Q: The target is a lipocalin-like domain-containing protein from Bacteroidota, and the binder is an 87-residue minibinder.

Target sequence: MNKIVLALFLFASLNVFSQKPCEIDTNVTDSLGTYKSTKQFIVFERSFAGNSTNVFFNLTSNNGILGLEAQILRRSSGFIKANCFDANSRIYLQLNNGKIVTLIYVGNDSCGTLIQNENSPNSRILIGSFVFSKENYEELKVSPVTYIRIKFAGETIDYPFKTEFTAELDKKTYQPESYFINYLKCVEN

Starting binder: SKVEILSLTLTEAGETEFVYEVLVRVGDRIVKLRIEFEAEGEQIAKMRIYGAEEISFKDLIKVVRKLTVKLQQAHLEYLKKLREALQ

Computed backbone of the complex, before any changes:
Amino acid sequence: MNKIVLALFLFASLNVFSQKPCEIDTNVTDSLGTYKSTKQFIVFERSFAGNSTNVFFNLTSNNGILGLEAQILRRSSGFIKANCFDANSRIYLQLNNGKIVTLIYVGNDSCGTLIQNENSPNSRILIGSFVFSKENYEELKVSPVTYIRIKFAGETIDYPFKTEFTAELDKKTYQPESYFINYLKCVEN
Amino acid sequence: SKVEILSLTLTEAGETEFVYEVLVRVGDRIVKLRIEFEAEGEQIAKMRIYGAEEISFKDLIKVVRKLTVKLQQAHLEYLKKLREALQ
């Protein structure tokens, strides 16, 4: 095999794995300190019989403390059960290498907001801020996440991550398993 | 379409019910929304949106996601100012 052809193939392979540009939503500095956040990313979508759930992540840095905001959007023409966050709430990231990274809820108890519009099905939005625990944190940079587990007040729900999917909500393609490999660096200084 | 919350104006304030007039940019257009919400203390428990007829479903979801954050912040600021004024 020609050395030039082999070298070009190797470069092409390397470009596939870690060349995603950062998409920053907010980057501000004021008298209270520095805050940085990435744009939201759909990590999970399920739609069935007029009901849907989307889970969004964005990464944050608040005065150097790294975290994640989770937003859970549920839509239905019928009843939408409230999920709530409280002081015991956690997000567990199950890594492909078998390790678990834990995120800890920050904030007051919240059951989210029911949103009604006369021309659309009802929506419920729950938003929460979480901070990374130290244990296994560095593994996120090298191992994909296969699913997440969210511990709500009174209920725990698993959200499997696909390698790739196209979201019905916005018709964009997402790679949730590699989300942290690609984007955690965007909030690290 | 690109969505931006341009302004939030409190127009009515009750004990637990509030009304805001909101200007939002959706793509090339500016849309005026009326937002009625019920609060449970510091948290917005329920929200009803009026004036969104011209906004596509996909863009309305973007509006709702951004608006919920902004209104929650505005409500906390209102409550802070109210407490200070009543002291």

Where do they meet?

A: The site is a set of target strands and their adjoining loops. Binder strand 4 pairs backbone to backbone with target L114 and Q116. Binder helix 1 lies against hydrophobic target residues such as F56, I115 and L169, and against polar Q40, Q71 and R75. All structures and binding changes here come from computational predictions, not measurements.

Q: Each round tests one binder mutation against the reference, the best design so far. What does K to Y at position 58 do to the starting design?

A: Predicted binding is essentially unchanged. On helix 1, the lysine only grazes target L169, whereas tyrosine rests against L169 and K171 and hydrogen-bonds to K171. The added contacts bring no clear benefit, so the reference keeps K58.

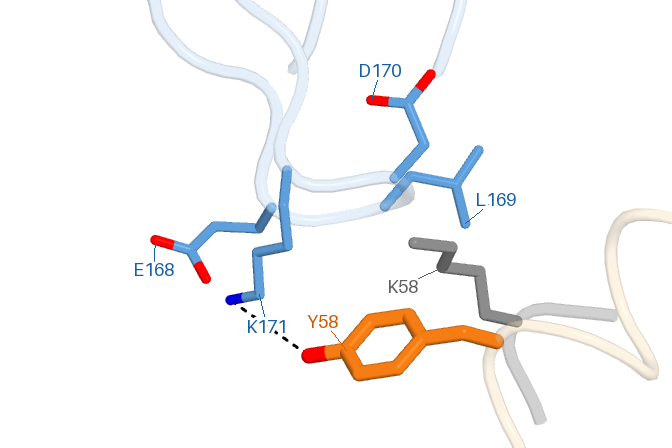
K to Y at position 58, with the old side chain in gray, the new one in orange and target residues E168 to K171 in blue. In every panel, a dashed line is a polar contact in that particular model; the text goes by what most predictions agree on, which may be fewer bonds.

Q: What about V to I at position 64?

A: It comes out ahead in the prediction and becomes the reference. Both side chains reach from helix 1 to target I115. Isoleucine has one more carbon, which probably fills that hydrophobic space more snugly.

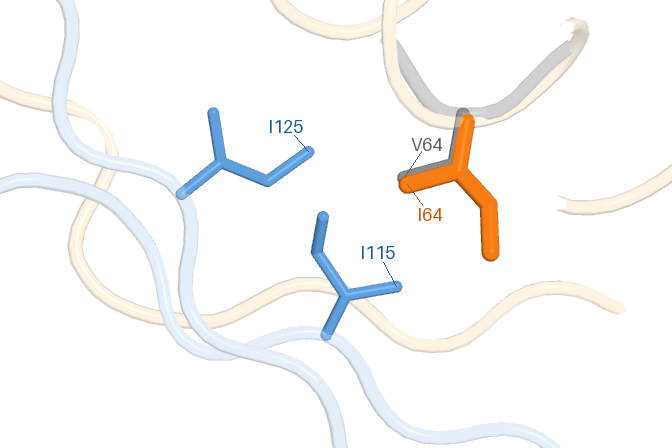
V to I at position 64, beside target I115 and I125.

Q: And V to W at position 69?

A: The modelled interface deteriorates, so V69 stays. This helix valine scarcely reaches target I127, while tryptophan lies against it, and binder R65 gains contact with target I125. The contacts don't explain the loss, though the large ring may be hard to accommodate.

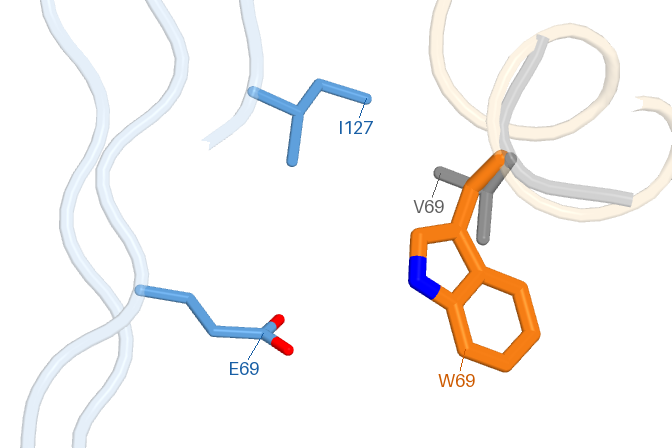
V to W at position 69, with target E69 and I127.

Q: How does I to Y at position 61 fare?

A: It is predicted to bind worse and is dropped. From helix 1, isoleucine touches target R75 and L169, but tyrosine keeps only L169. Binder R65 gains packing against target Q40 and I125, apparently too little to offset a poorer fit at position 61.

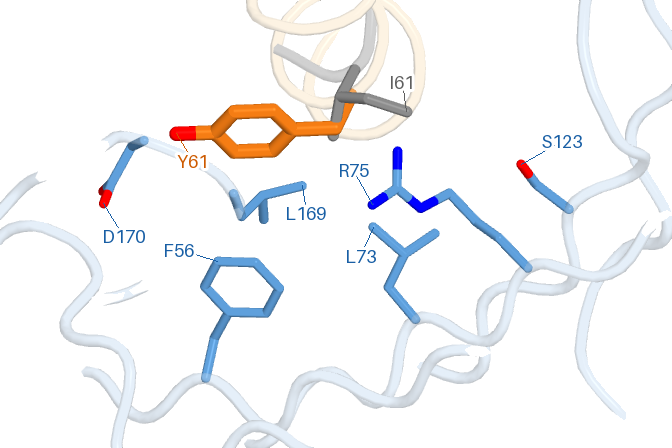
I to Y at position 61, among target residues including L73, R75 and L169.

Q: Over on strand 4, what happens with Q to Y at position 43?

A: Predicted binding is reduced, and Q43 remains. Glutamine hydrogen-bonds to target S110. Tyrosine instead lies against target C111 and G112 and bonds to their backbone. The slimmer, more flexible amide may suit this stretch of the target better.

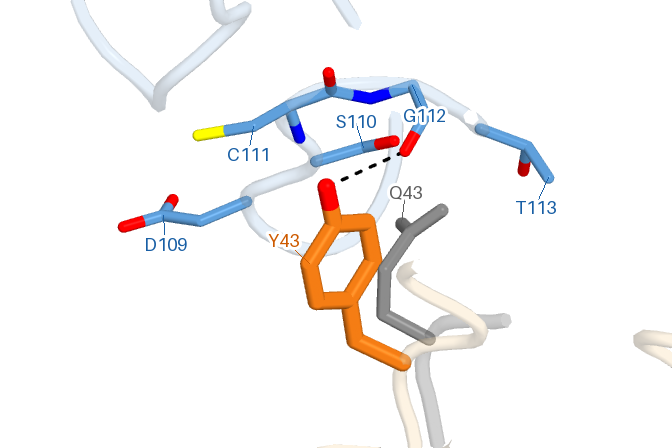
Q to Y at position 43, alongside target D109 to T113.

Q: What comes of T to V at position 68?

A: The modelled interface improves, and V68 joins I64 in the reference. Threonine on the helix contacts target I125, while valine contacts I115. The two are similar in shape, but valine has a methyl in place of the hydroxyl, which probably suits these nonpolar neighbours.

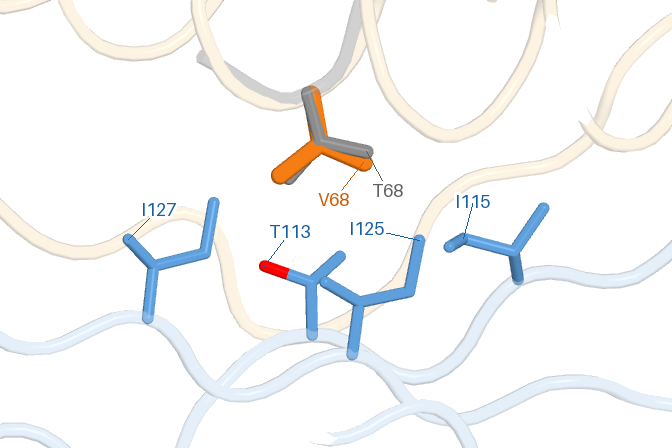
T to V at position 68, with target T113, I115, I125 and I127.

Q: And E to S at position 53?

A: The prediction is about level, so the reference stands. Either residue in this binder loop only brushes target N119, which suggests that the interface depends little on the charge here.

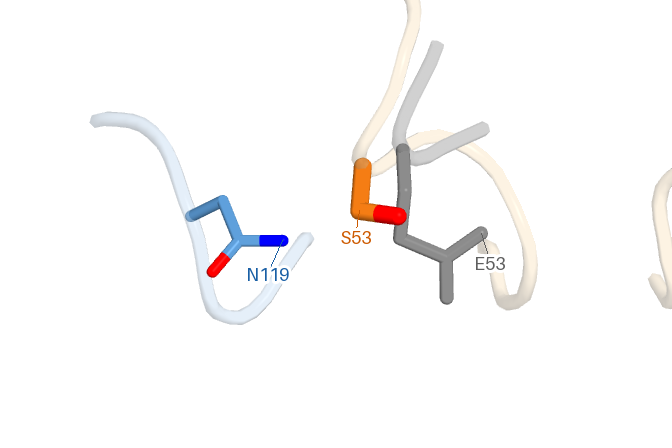
E to S at position 53, near target N119.

Q: What does R to L at position 65 do?

A: It is predicted to bind about as well, and R65 is kept. Arginine on helix 1 hydrogen-bonds to target Q40 and Q71 and leans on F56 and Q71. Leucine gives up the bonds but nestles against all three residues and I125.

Elsewhere, binder F57 gains target L169, and binder I61 trades target R75 for L73. Binder V68 loses target I115, binder I49 loses a backbone hydrogen bond to target N117, and binder K62 comes near the like-charged target K172. The gains and losses may simply cancel.

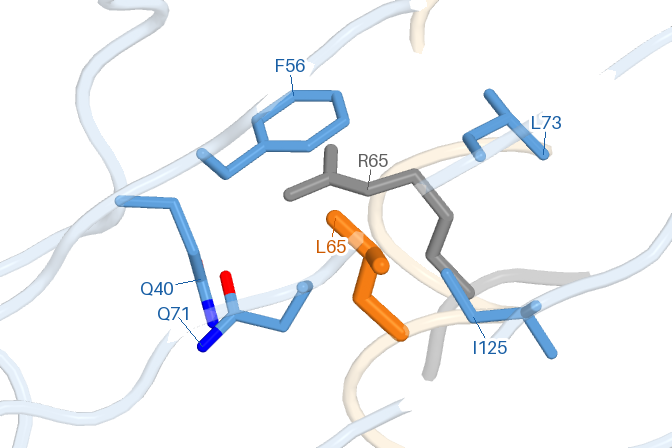
R to L at position 65, with target Q40, F56, Q71, L73 and I125.

Q: How about M to I at position 47?

A: Predicted binding hardly moves, so M47 stays. Both residues sit on strand 4 against target T113 and I115, with backbone hydrogen bonds to L114 and Q116. Binder Q43 loses its bond to target S110 and binder R48 its packing against target Q116, at no evident net cost.

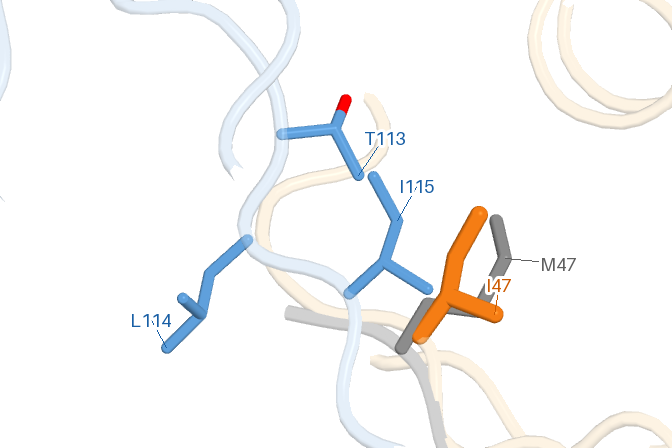
M to I at position 47, facing target T113, L114 and I115.

Q: What is the effect of K to E at position 58?

A: It comes out roughly level in the prediction, and the reference retains K58. Lysine on helix 1 makes only glancing contact with target L169 and K171, while glutamate rests against target D170. Neither reversing the charge nor adding a tyrosine ring makes a clear difference, so this position seems to contribute little.

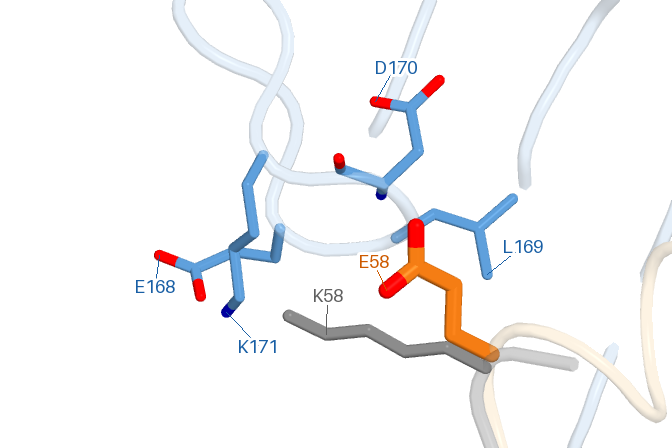
K to E at position 58, near target E168, L169, D170 and K171.

Q: And M to Y at position 47?

A: It comes out far behind in the prediction and is discarded. The variant cannot be placed reliably on the target, so its contacts are unknown. Since methionine and isoleucine both fit against target T113 and I115, a plausible inference is that the broad, rigid ring crowds this spot and disrupts the strand pairing.

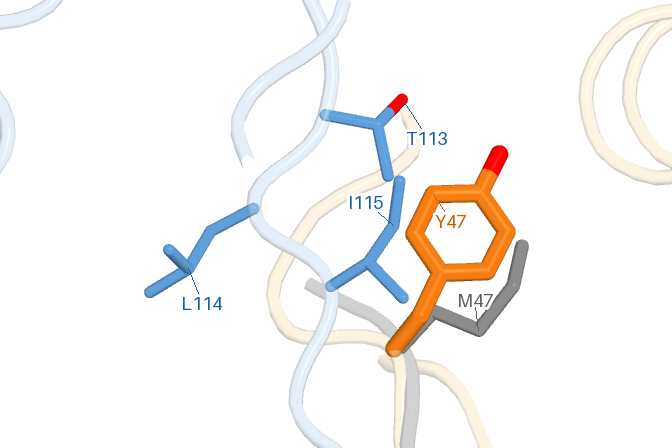
M to Y at position 47, laid onto the reference's pose beside target T113, L114 and I115.

Q: What happens with F to D at position 57?

A: Predicted binding is greatly improved, and D57 enters the reference. Phenylalanine on helix 1 rests against target R75, whereas aspartate forms a salt bridge with it. Pairing opposite charges likely accounts for the gain, which comes even though binder I49 loses its backbone hydrogen bond to target N117.

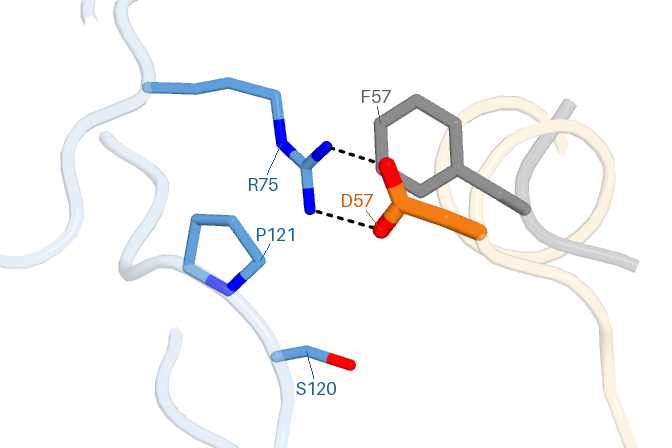
F to D at position 57, with target R75, S120 and P121.

Q: What about L to Y at position 60?

A: This variant is predicted to bind better and becomes the reference. Leucine on the helix contacts target N117, and tyrosine extends to S120 as well. Its longer, polar-tipped side chain may suit that polar loop. Binder E42 also gains a hydrogen bond to target N108, which could contribute.

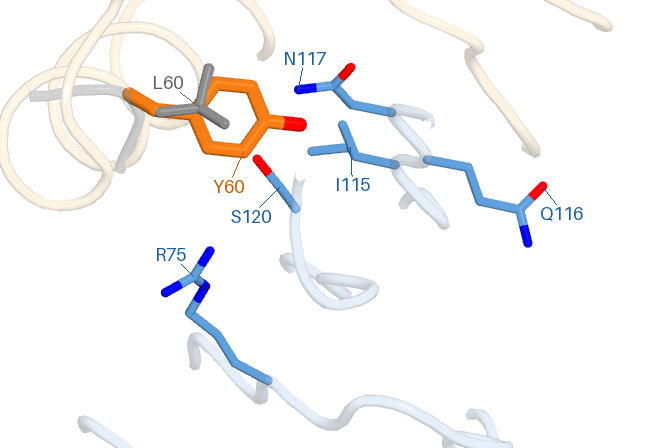
L to Y at position 60, with target residues including R75, N117 and S120.

Q: How does A to W at position 45 turn out?

A: The modelled interface is neither better nor worse, and A45 is retained. Both residues on strand 4 make a backbone hydrogen bond with target L114, a bond that needs no particular side chain. The ring adds no contact, and binder K46 stops resting against L114.

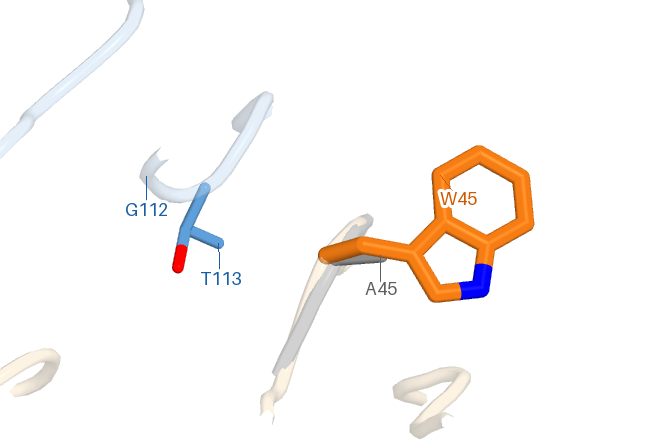
A to W at position 45, near target G112 and T113.

Q: And R to Q at position 65?

A: It finishes about even in the prediction, leaving R65 in place. Glutamine preserves the hydrogen bonds to target Q40 and Q71 but loses the contact with F56. Taken with the leucine round, this suggests that either polar bonding or nonpolar packing can serve here.

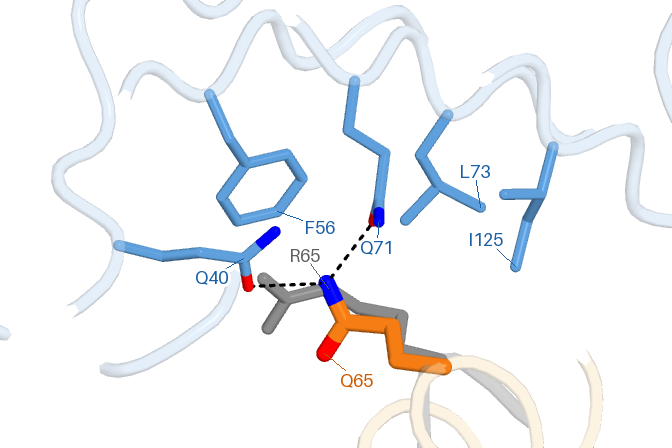
R to Q at position 65, with target Q40, F56, Q71, L73 and I125.

Q: What does Y to V at position 60 do?

A: Predicted binding is reduced, so the reference keeps Y60. Tyrosine lies along target N117 and S120, while valine only just reaches N117. Tyrosine's lead over both leucine and valine suggests that reach toward this loop matters.

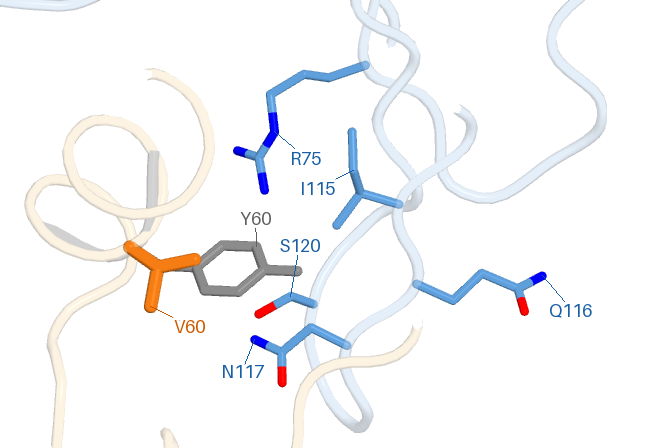
Y to V at position 60, with target residues including R75, N117 and S120.

Q: What about I to L at position 49?

A: There is no clear change in predicted binding, and I49 stays. Leucine keeps the backbone pairing between strand 4 and target Q116, but loses isoleucine's side-chain contact with I115.

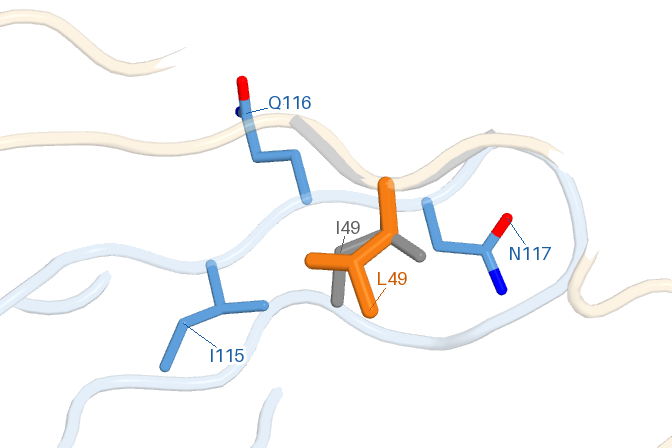
I to L at position 49, beside target I115, Q116 and N117.

Q: And I to V at position 49?

A: It too is predicted to bind about the same and is not carried forward. Valine also holds the backbone bond to target Q116 without the contact with I115, so that contact seems dispensable among these aliphatic residues.

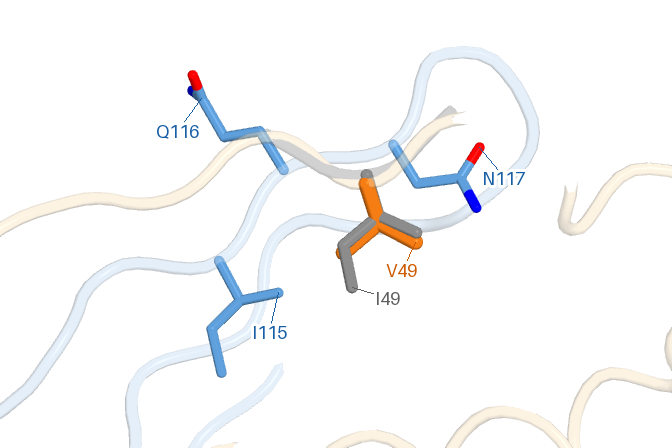
I to V at position 49, beside target I115, Q116 and N117.

Q: Which design is best overall?

A: It is the one with V to I at position 64, T to V at position 68, F to D at position 57 and L to Y at position 60. It is predicted to bind far better than the start, and its interface is modelled with confidence.

Final binder: SKVEILSLTLTEAGETEFVYEVLVRVGDRIVKLRIEFEAEGEQIAKMRIYGAEEISDKDYIKVIRKLVVKLQQAHLEYLKKLREALQ

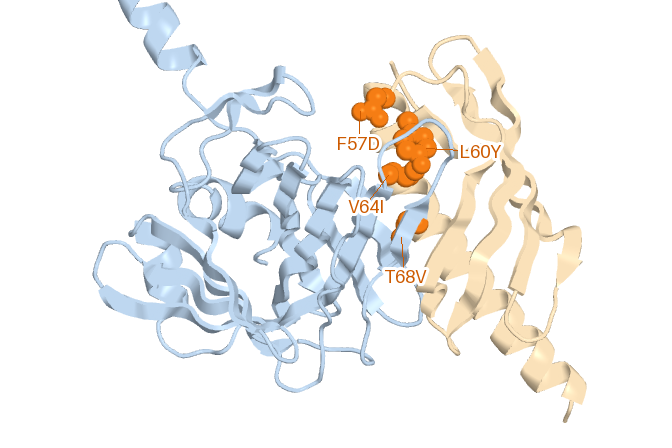
The whole final complex, with the target in pale blue, the binder in pale orange and the side chains that differ from the start as orange spheres.

Q: So what does this target want from a binder?

A: The predictions favor a paired strand with a closely fitted helix beside it. On the strand, binder positions 45, 47 and 49 make backbone bonds to target L114 and Q116. Positions 45 and 49 tolerate the substitutions tried, position 47 takes methionine or isoleucine, and position 43 does better with glutamine than tyrosine.

On the helix, they favor aspartate at 57 opposite target R75, tyrosine at 60 reaching target N117 and S120, and isoleucine at 61 against target R75 and L169. Branched hydrophobic residues, isoleucine at 64 and valine at 68, cover target I115 and I125. Position 65 accepts arginine, glutamine or leucine.

They disfavor a short side chain such as valine at 60, and large aromatic rings at 43, 61, 69 and above all 47. Extra contacts alone do not ensure better predicted binding, and matching each side chain's size and charge to its target neighbours appears to count for more.